Student: The target is the copper homeostasis protein CutC from Paenibacillus, possibly just one domain of it, and the binder is a nanobody. Residues are counted sequentially along each chain.
Target sequence: MILEVIATCAEDAVVAEAHGADRLELVTAVTEGGLTPGIGLVRQVVKSVNIPVHVMVRPHSRSFLYSEADIRTMEEEARAIEDAGAAGIVFGALTADRRIDEAALARILAASGGMNVTFHRAFDELASLPQGLHTLLRRTPG
Starting nanobody sequence: QVQLVESGGGLVQAEGSLRLSCLVSGDISSNYYMGWYRQAPGKQREFVARITSRGSTKYADSVRGRFTISKDNSKKTLYLQMGSLQPEDTAVYYCRLWDEEPYWGQGTQVTVSS

The predicted pose of the binder on its target:
């Protein structure tokens, strides 16, 4: 059983680690369900703790249907997050048919390098849960 | 099931060297962190070092420059090369794997005599 704690600042990240967190999920804008935090915060948190830090890559809360510009932003964020030394990212993108956006997923996986990619709660909005799971297992080894 | 088995601990004189090994059995993801923690008598378990599947390393300040973490993927083995050992390095050393579940080894005792 893993204890993952959501953090929004470096001070809370340190406290979470001290109290036994096994992994962090770093976000901003929790009232929007968690958005991509600024790269400065990412760098500071990664320096401040020794446990894996997973970072939200989510440019806005309007939907999980992303434009080309959104995907390019997410690619840039994923690259910066990897350069900062994070262990992974949390990502989700859907098509209008509420299926995994496989093209977006492939691009984000490529931009993420060797980080873990976790598909967040957009998973619960899939039209076909068994098909979505097969897609994630095929695309996100680990 | 994933299991972690440490070996290589023992008694060593101050300024000496020791190499710990951690053998991983079972299937793990291709994208993992592995590392070492230690616990001295009466103290909290503390971080020593970790390495990612891609080879990125991080060290506690107290061991930086003296200890080197490495891995051999073909043997599914994690190593900790400990040099310039001091009595304060005396502890039980634990292997840890961060995968979908947290895994710990049983620990191996390292004792550094003055």
């Amino acid at each position: 059983m893993i204890l993952e704690v959501i953090a929004t600042c470096a001070e809370d990240a340190v406290v979470a680690e001290a109290h036994g967190a096994d992994r962090l999920e770093l976000v901003t804008a929790v009232t929007e369900g968690g958005l991509t935090p600024g790269i400065g915060l990412v760098r500071q948190v990664v320096k401040s703790v020794n446990i894996p830090v997973h970072v939200m890559v989510r440019p806005h809360s309007r939907s999980f249907l992303y434009s080309e510009a959104d995907i390019r932003t997410m690619e840039e964020e994923a690259r910066a997050i990897e350069d900062a030394g994070a262990a992974g990212i949390v990502f989700g993108a859907l098509t209008a048919d509420r299926r995994i956006d496989e093209a977006a997923l492939a691009r984000i996986l490529a931009a993420s390098g060797g980080m873990n990619v976790t598909f967040h709660r957009a998973f619960d909005e899939l039209a076909s849960l068994p098909q979505g799971l097969h897609t994630l297992l095929r695309r996100t080894p680990g | 099931q994933v299991q972690l088995v440490e070996s290589g601990g023992g008694l060593v004189q101050a300024e000496g060297s020791l190499r710990l090994s951690c053998l991983v059995s079972g299937d793990i993801s291709s994208n993992y962190y592995m590392g070492w923690y230690r616990q001295a008598p009466g103290k909290q378990r503390e971080f020593v070092a970790r390495i990612t599947s891609r080879g990125s390393t991080k060290y506690a300040d107290s061991v930086r420059g003296r200890f080197t973490i490495s891995k051999d993927n073909s043997k599914k083995t994690l190593y900790l090369q400990m040099g310039s050992l001091q009595p304060e390095d005396t502890a039980v050393y634990y292997c840890r794997l961060w995968d979908e579940e947290p895994y710990w080894g049983q620990g191996t005792q390292v004792t550094v005599s003055s």

Tutor: Every structure and every binding outcome we discuss is computed, not measured, and may be mistaken.

Student: The starting design is the first running best. Take Lys58→Phe, in CDR2. The Lys58 side chain hydrogen-bonds to the backbone of the target's Val46 and Val49, and to Asn50. Does the edit confer improved recognition of the target?

Tutor: No, recognition is predicted to worsen, so Lys58 stays. The model gives no reliable placement for Phe58. A likely reason is that Phe cannot form hydrogen bonds through its side chain, so it cannot replace those Lys58 makes.

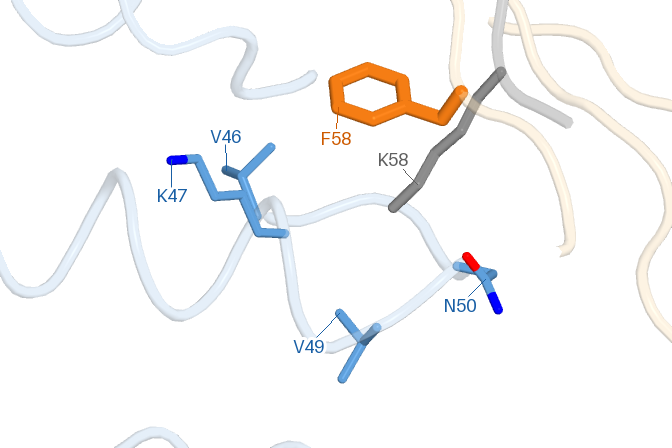
Close-up of Lys58→Phe, old side chain gray, new one orange, with the target's Val46, Lys47, Val49 and Asn50 in blue. Dashes in these pictures mark polar contacts in a single prediction; the text counts only contacts that most of the models share.

Student: Next is Arg96→Ala, in CDR3. Arg96 forms a salt bridge with the target's Asp22. Is the mutant a stronger binder than the running best?

Tutor: No, it is predicted to be weaker, and Arg96 is kept. Ala96 has no dependable modelled position. Ala carries no charge, so it probably leaves Asp22 without its partner.

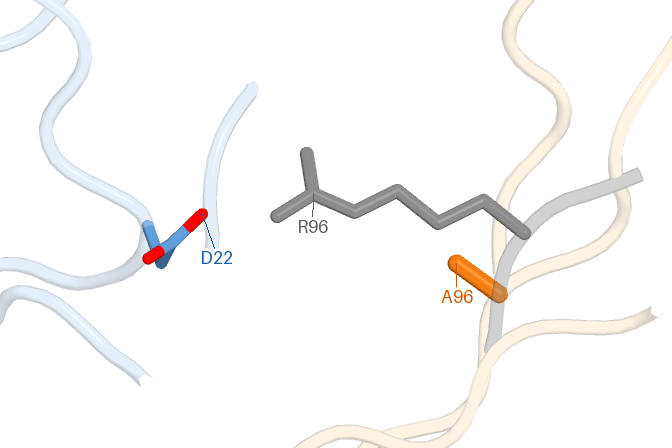
Close-up of Arg96→Ala with the target's Asp22.

Student: At the same position, consider Arg96→Gly, which also replaces the partner of Asp22. Should it go into the affinity-maturation round?

Tutor: No; it is predicted to undermine binding, and the running best is unchanged. Gly96 isn't placed with confidence either. Like Ala, Gly has no charge to offer Asp22, which is probably the shared problem.

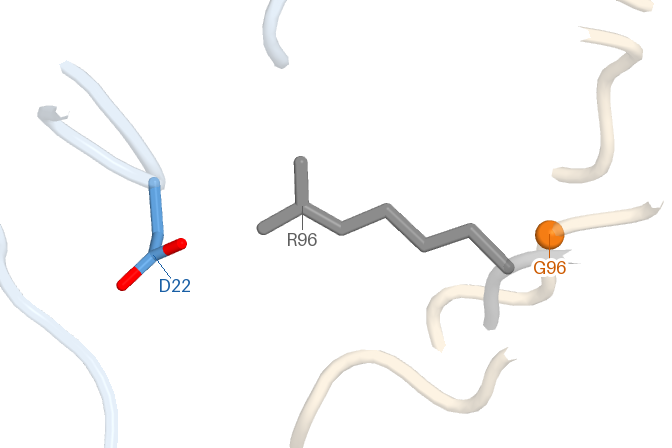
Close-up of Arg96→Gly with the target's Asp22.

Student: Now Tyr33→Leu, in CDR1. Tyr33 rests against the target's Pro52 and Ala87. Can you please tell me, is this mutant better, worse, or the same as the running best for binding the target?

Tutor: Worse, by prediction, so Tyr33 remains. The contacts of Leu33 can't be read with any certainty. Leu is greasy enough for Pro52 and Ala87, but it lacks the broad aromatic ring of Tyr, and that loss may be what matters.

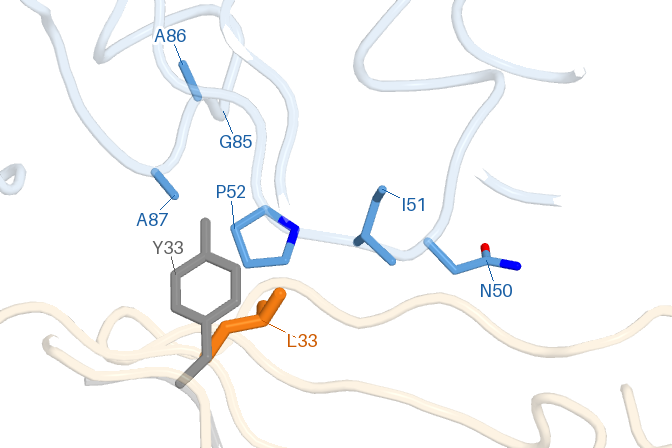
Close-up of Tyr33→Leu with the target's Asn50, Ile51, Pro52, Gly85, Ala86 and Ala87.

Student: Glu100→Asp, in CDR3, keeps the negative charge on a shorter side chain. Glu100 makes only slight contact with the target's Ile2 and Gly142. Is it correct to say that this mutant outperforms the running best in binding the target?

Tutor: Correct; it is predicted to outperform it, and Asp100 is carried forward. The binder settles differently. Asp100 makes a backbone-to-backbone hydrogen bond with Ile2, the backbone of the binder's Tyr32 hydrogen-bonds to Asn116, and Tyr33 now packs against His54 and hydrogen-bonds to it. In exchange, Arg54 loses a salt bridge with Glu82, and Lys58 loses its bond to Asn50. The shorter side chain may allow this new fit, though the contacts don't prove it.

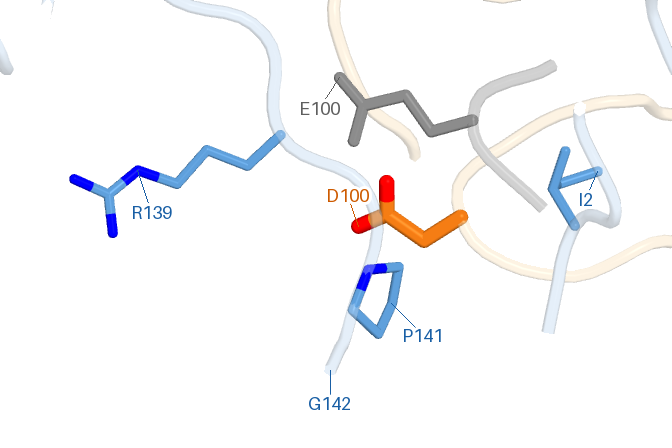
Close-up of Glu100→Asp with the target's Ile2, Arg139, Pro141 and Gly142.

Student: From that design, try Asp100→Val. Asp100 has its backbone hydrogen bond with Ile2. Does the edit confer improved recognition of the target?

Tutor: No, recognition is predicted to worsen by a large margin, and Asp100 stays. Val100 has no trustworthy modelled pose. Val lacks the negative charge that Glu and Asp share, which may be the cause, but the contacts show no partner for that charge here, so the size of the drop isn't fully explained.

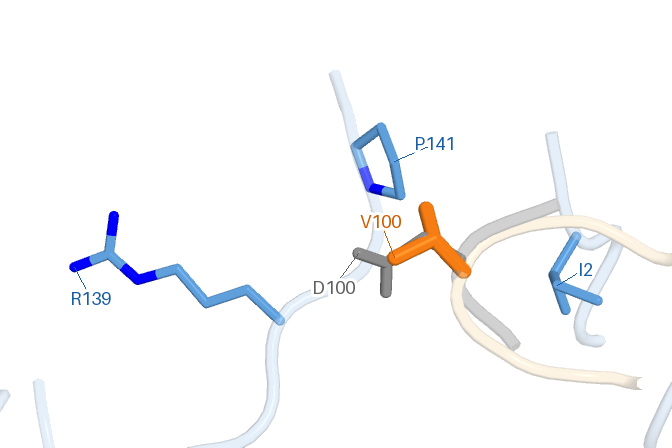
Close-up of Asp100→Val, laid onto the earlier design's pose, with the target's Ile2, Arg139 and Pro141.

Student: Then Pro102→Val, at the end of CDR3. Pro102 packs against the target's Met1 and Ile2. Is the mutant a stronger binder than the running best?

Tutor: No, the two are predicted to be about equivalent, so Pro102 is retained. Val102 touches Ile2 and Asp22 instead. The pose also shifts: the binder's Asn31 side chain gains hydrogen bonds to the backbone of Ala87 and Gly114 and packs on Gly114, while Tyr32 loses its bond to Asn116 and Tyr33 its contacts with His54. Val and Pro are both compact and nonpolar, and the gains and losses may roughly cancel.

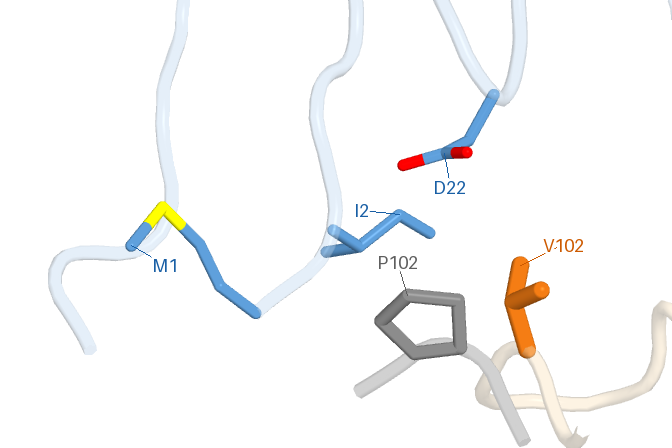
Close-up of Pro102→Val with the target's Met1, Ile2 and Asp22.

Student: Back to CDR1 for Tyr33→His. In the running best, Tyr33 packs against the target's Pro52, His54, Ala87 and Asn116, and hydrogen-bonds to His54. Should the edit go into the affinity-maturation round?

Tutor: No; it is predicted to undermine binding severely, and Tyr33 stays. His33 can't be positioned confidently. His is aromatic, but its ring is smaller and more polar than that of Tyr, so it probably covers this patch less well. Leu33, with no ring at all, also did worse, though against an earlier running best.

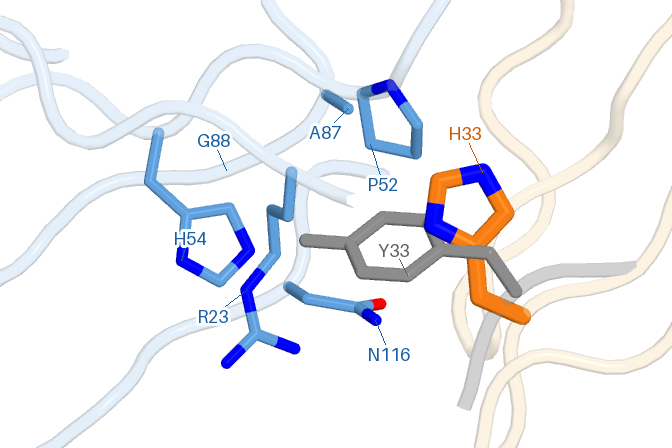
Close-up of Tyr33→His, laid onto the earlier design's pose, with the target's Arg23, Pro52, His54, Ala87, Gly88 and Asn116.

Student: Arg54→Lys, in CDR2, keeps a positive charge. The Arg54 side chain hydrogen-bonds to the backbone of the target's Leu109, Gly113 and Met115, and to Ser112, and it packs on Gly114. Can you please tell me, is this mutant better, worse, or the same as the running best for binding the target?

Tutor: Worse, according to the prediction, so Arg54 is kept. No firm contacts can be assigned to Lys54. Lys is still long and charged but has fewer hydrogen-bonding groups than Arg, so it may keep the bulk without restoring the network.

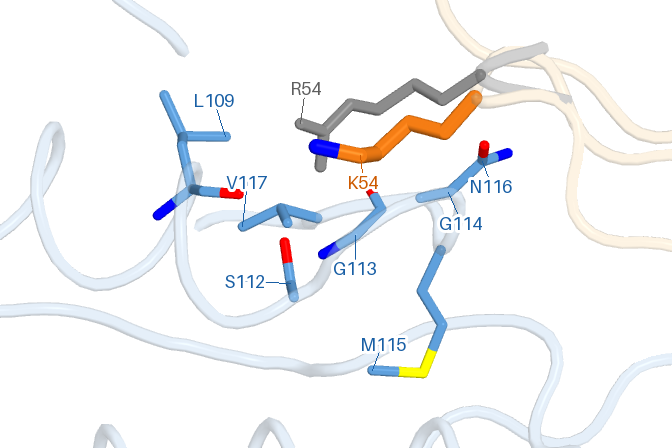
Close-up of Arg54→Lys, laid onto the earlier design's pose, with the target's Leu109, Ser112, Gly113, Gly114, Met115, Asn116 and Val117.

Student: What about Pro102→Trp? Pro102 still packs against Met1 and Ile2 of the target. Is it correct to say that this mutant outperforms the running best in binding the target?

Tutor: Incorrect; it is predicted to underperform, and Pro102 remains. The model is unsure where Trp102 goes. Size is the likely trouble: compact Val held level here, whereas Trp is much larger.

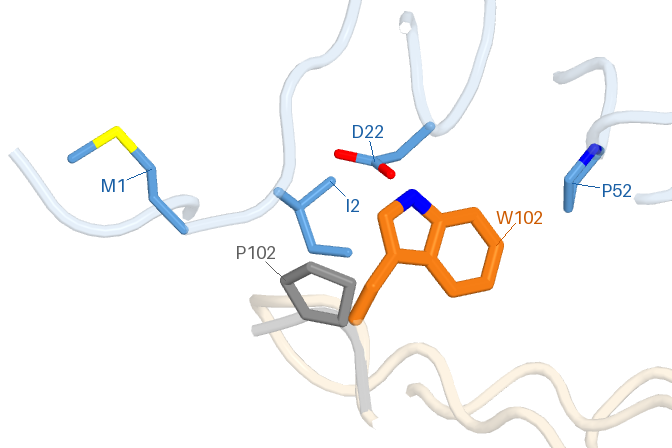
Close-up of Pro102→Trp, laid onto the earlier design's pose, with the target's Met1, Ile2, Asp22 and Pro52.

Student: Arg54→Ser removes both the length and the charge of Arg54, along with its hydrogen bonds to Leu109, Ser112, Gly113 and Met115. Does the edit confer improved recognition of the target?

Tutor: Yes, recognition is predicted to improve greatly, and Ser54 is carried forward. Ser54 packs on Glu82 and Gly114, and the pose shifts. The Tyr33 side chain now hydrogen-bonds to the backbone of Asn50 and packs on Ile51, while the Ser53 side chain bonds to the backbone of Gly114. Tyr32's bond to Asn116 and Tyr33's contacts with His54 are lost. A small side chain probably lets this loop settle closer, which may be worth more than Arg54's network.

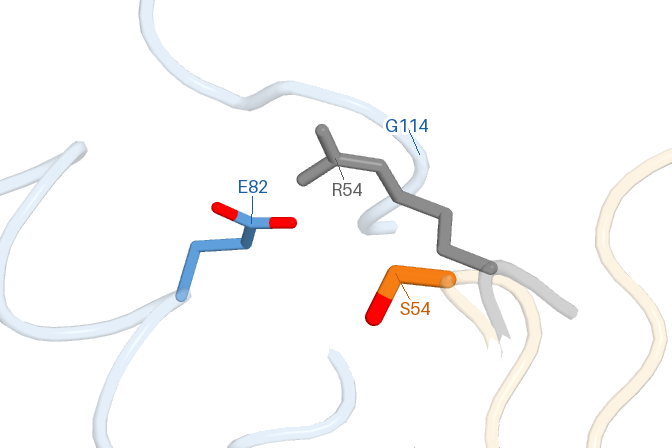
Close-up of Arg54→Ser, the old binder laid onto the new pose, with the target's Glu82 and Gly114.

Student: Next door is Ser53→Tyr. The Ser53 side chain hydrogen-bonds to the backbone of the target's Gly114. Is the mutant a stronger binder than the running best?

Tutor: No, it is predicted to be far weaker, so Ser53 stays. Tyr53 has no clear modelled placement. Tyr could hydrogen-bond too, so its much greater bulk is the likelier problem.

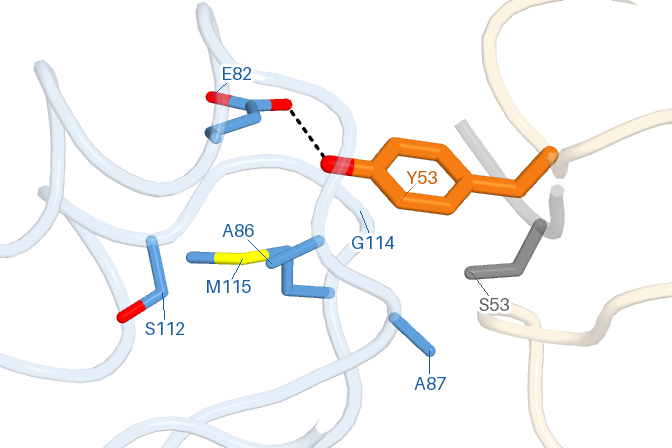
Close-up of Ser53→Tyr with the target's Glu82, Ala86, Ala87, Ser112, Gly114 and Met115.

Student: Also in CDR2 is Thr52→His. Thr52 only just reaches the target's Gly85. Should it go into the affinity-maturation round?

Tutor: No; it is predicted to undermine binding badly, and Thr52 is kept. His52 can't be placed reliably. With so little contact to lose, the harm more likely comes from fitting a larger ring into the space.

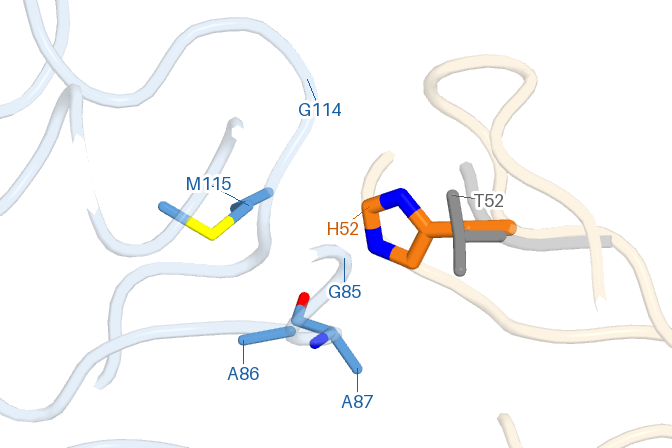
Close-up of Thr52→His, laid onto the earlier design's pose, with the target's Gly85, Ala86, Ala87, Gly114 and Met115.

Student: In CDR3, Trp98→Asp swaps a large aromatic for a small acid. Trp98 packs on the target's Ile51 and Pro52. Can you please tell me, is this mutant better, worse, or the same as the running best for binding the target?

Tutor: Worse, the prediction says, so Trp98 remains. Yet Asp98 does find partners: a salt bridge with Arg23, a hydrogen bond to His54 and packing on Pro52. Ser54 also gains a hydrogen bond to Glu82, and Thr52 and Ser53 pack on Gly85 and Gly114. Meanwhile Tyr33 loses its bond to the Asn50 backbone and its packing on Ile51, and Ser53 its bond to the Gly114 backbone. The new polar contacts probably don't repay the lost aromatic surface.

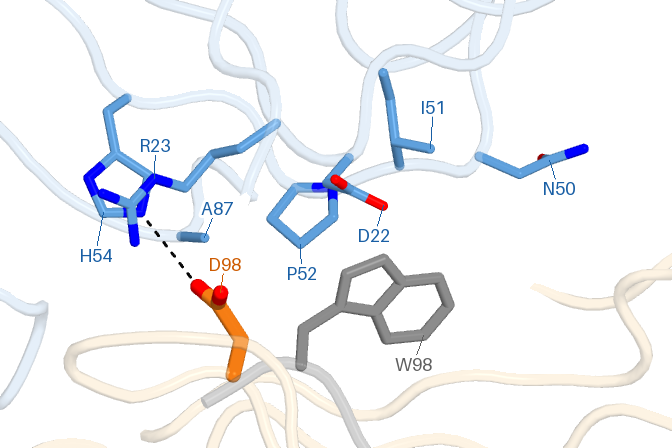
Close-up of Trp98→Asp with the target's Asp22, Arg23, Asn50, Ile51, Pro52, His54 and Ala87.

Student: Ser54→Ile returns to CDR2. Ser54 packs on the target's Glu82 and Gly114. Is it correct to say that this mutant outperforms the running best in binding the target?

Tutor: Incorrect; it is predicted to underperform by a wide margin, and Ser54 stays. Ile54 has no settled pose. Ile is bulkier than Ser and entirely nonpolar, a poor match for charged Glu82.

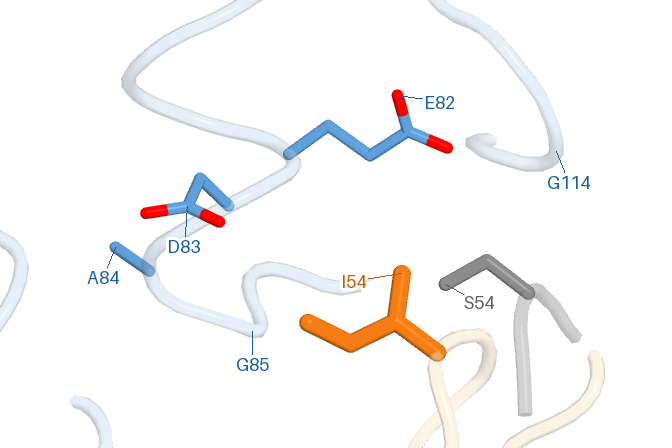
Close-up of Ser54→Ile with the target's Glu82, Asp83, Ala84, Gly85 and Gly114.

Student: Asn31→Ile, in CDR1, replaces a polar side chain with a greasy one. Asn31 packs on the target's Asn116. Does the edit confer improved recognition of the target?

Tutor: Yes, recognition is predicted to improve, and Ile31 is carried forward. Ile31 itself holds no steady contact with the target. Its neighbour Tyr32 gains a hydrogen bond to Arg23 and packs on Pro52 and His54. The benefit may therefore be indirect, but the contacts don't show how Ile31 brings it about.

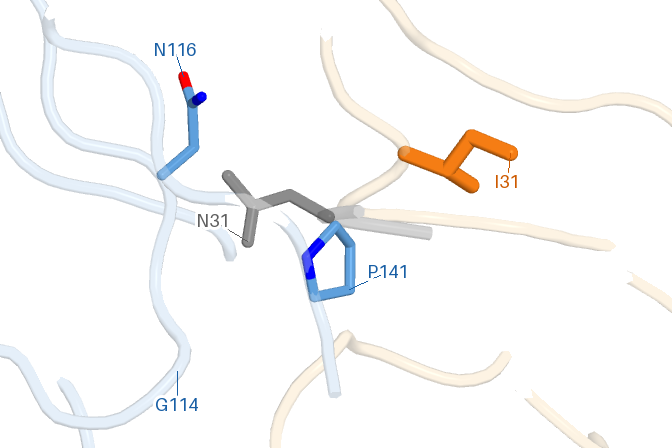
Close-up of Asn31→Ile with the target's Gly114, Asn116 and Pro141.

Student: So which design is the overall best?

Tutor: The last one, combining Asn31→Ile, Arg54→Ser and Glu100→Asp. It is predicted to bind far better than the starting design.
Final nanobody sequence: QVQLVESGGGLVQAEGSLRLSCLVSGDISSIYYMGWYRQAPGKQREFVARITSSGSTKYADSVRGRFTISKDNSKKTLYLQMGSLQPEDTAVYYCRLWDDEPYWGQGTQVTVSS

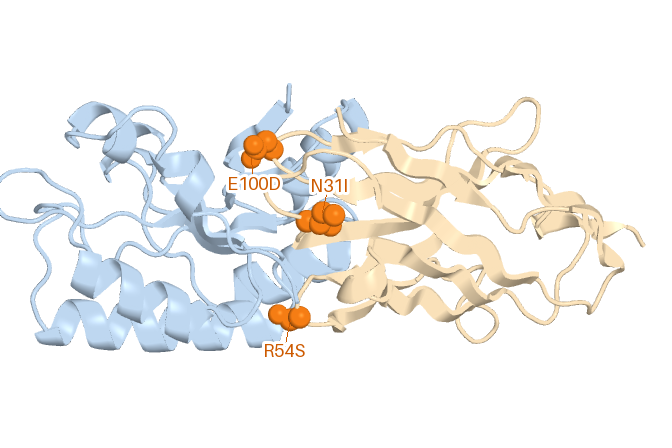
The whole final complex, target pale blue and binder pale orange, with the side chains that differ from the start shown as orange spheres.

Student: What does this target want from a binder?

Tutor: The predictions favor aromatic side chains over the patch around Ile51, Pro52 and Ala87: Tyr at 33, where Leu and His both fall short, and Trp at 98, where Asp does. Tyr32 joins them in the final model, though no edit tests it directly. Around these sit charged and polar anchors. Arg96 pairs with Asp22, and neither Ala nor Gly can stand in. Lys58 bonds to the backbone near Val46 and to Asn50, which Phe cannot do.

CDR2 seems to want small side chains facing Glu82, Gly85 and Gly114. Ser suits 54 better than Arg, Lys or Ile, while Tyr at 53 and His at 52 are best avoided. At 102, stay compact: Pro and Val look interchangeable, but Trp does not. At 100, keep an acid, preferably Asp; in the final model it forms a salt bridge with Arg138. Ile at 31 is favored too, but for reasons the contacts leave open.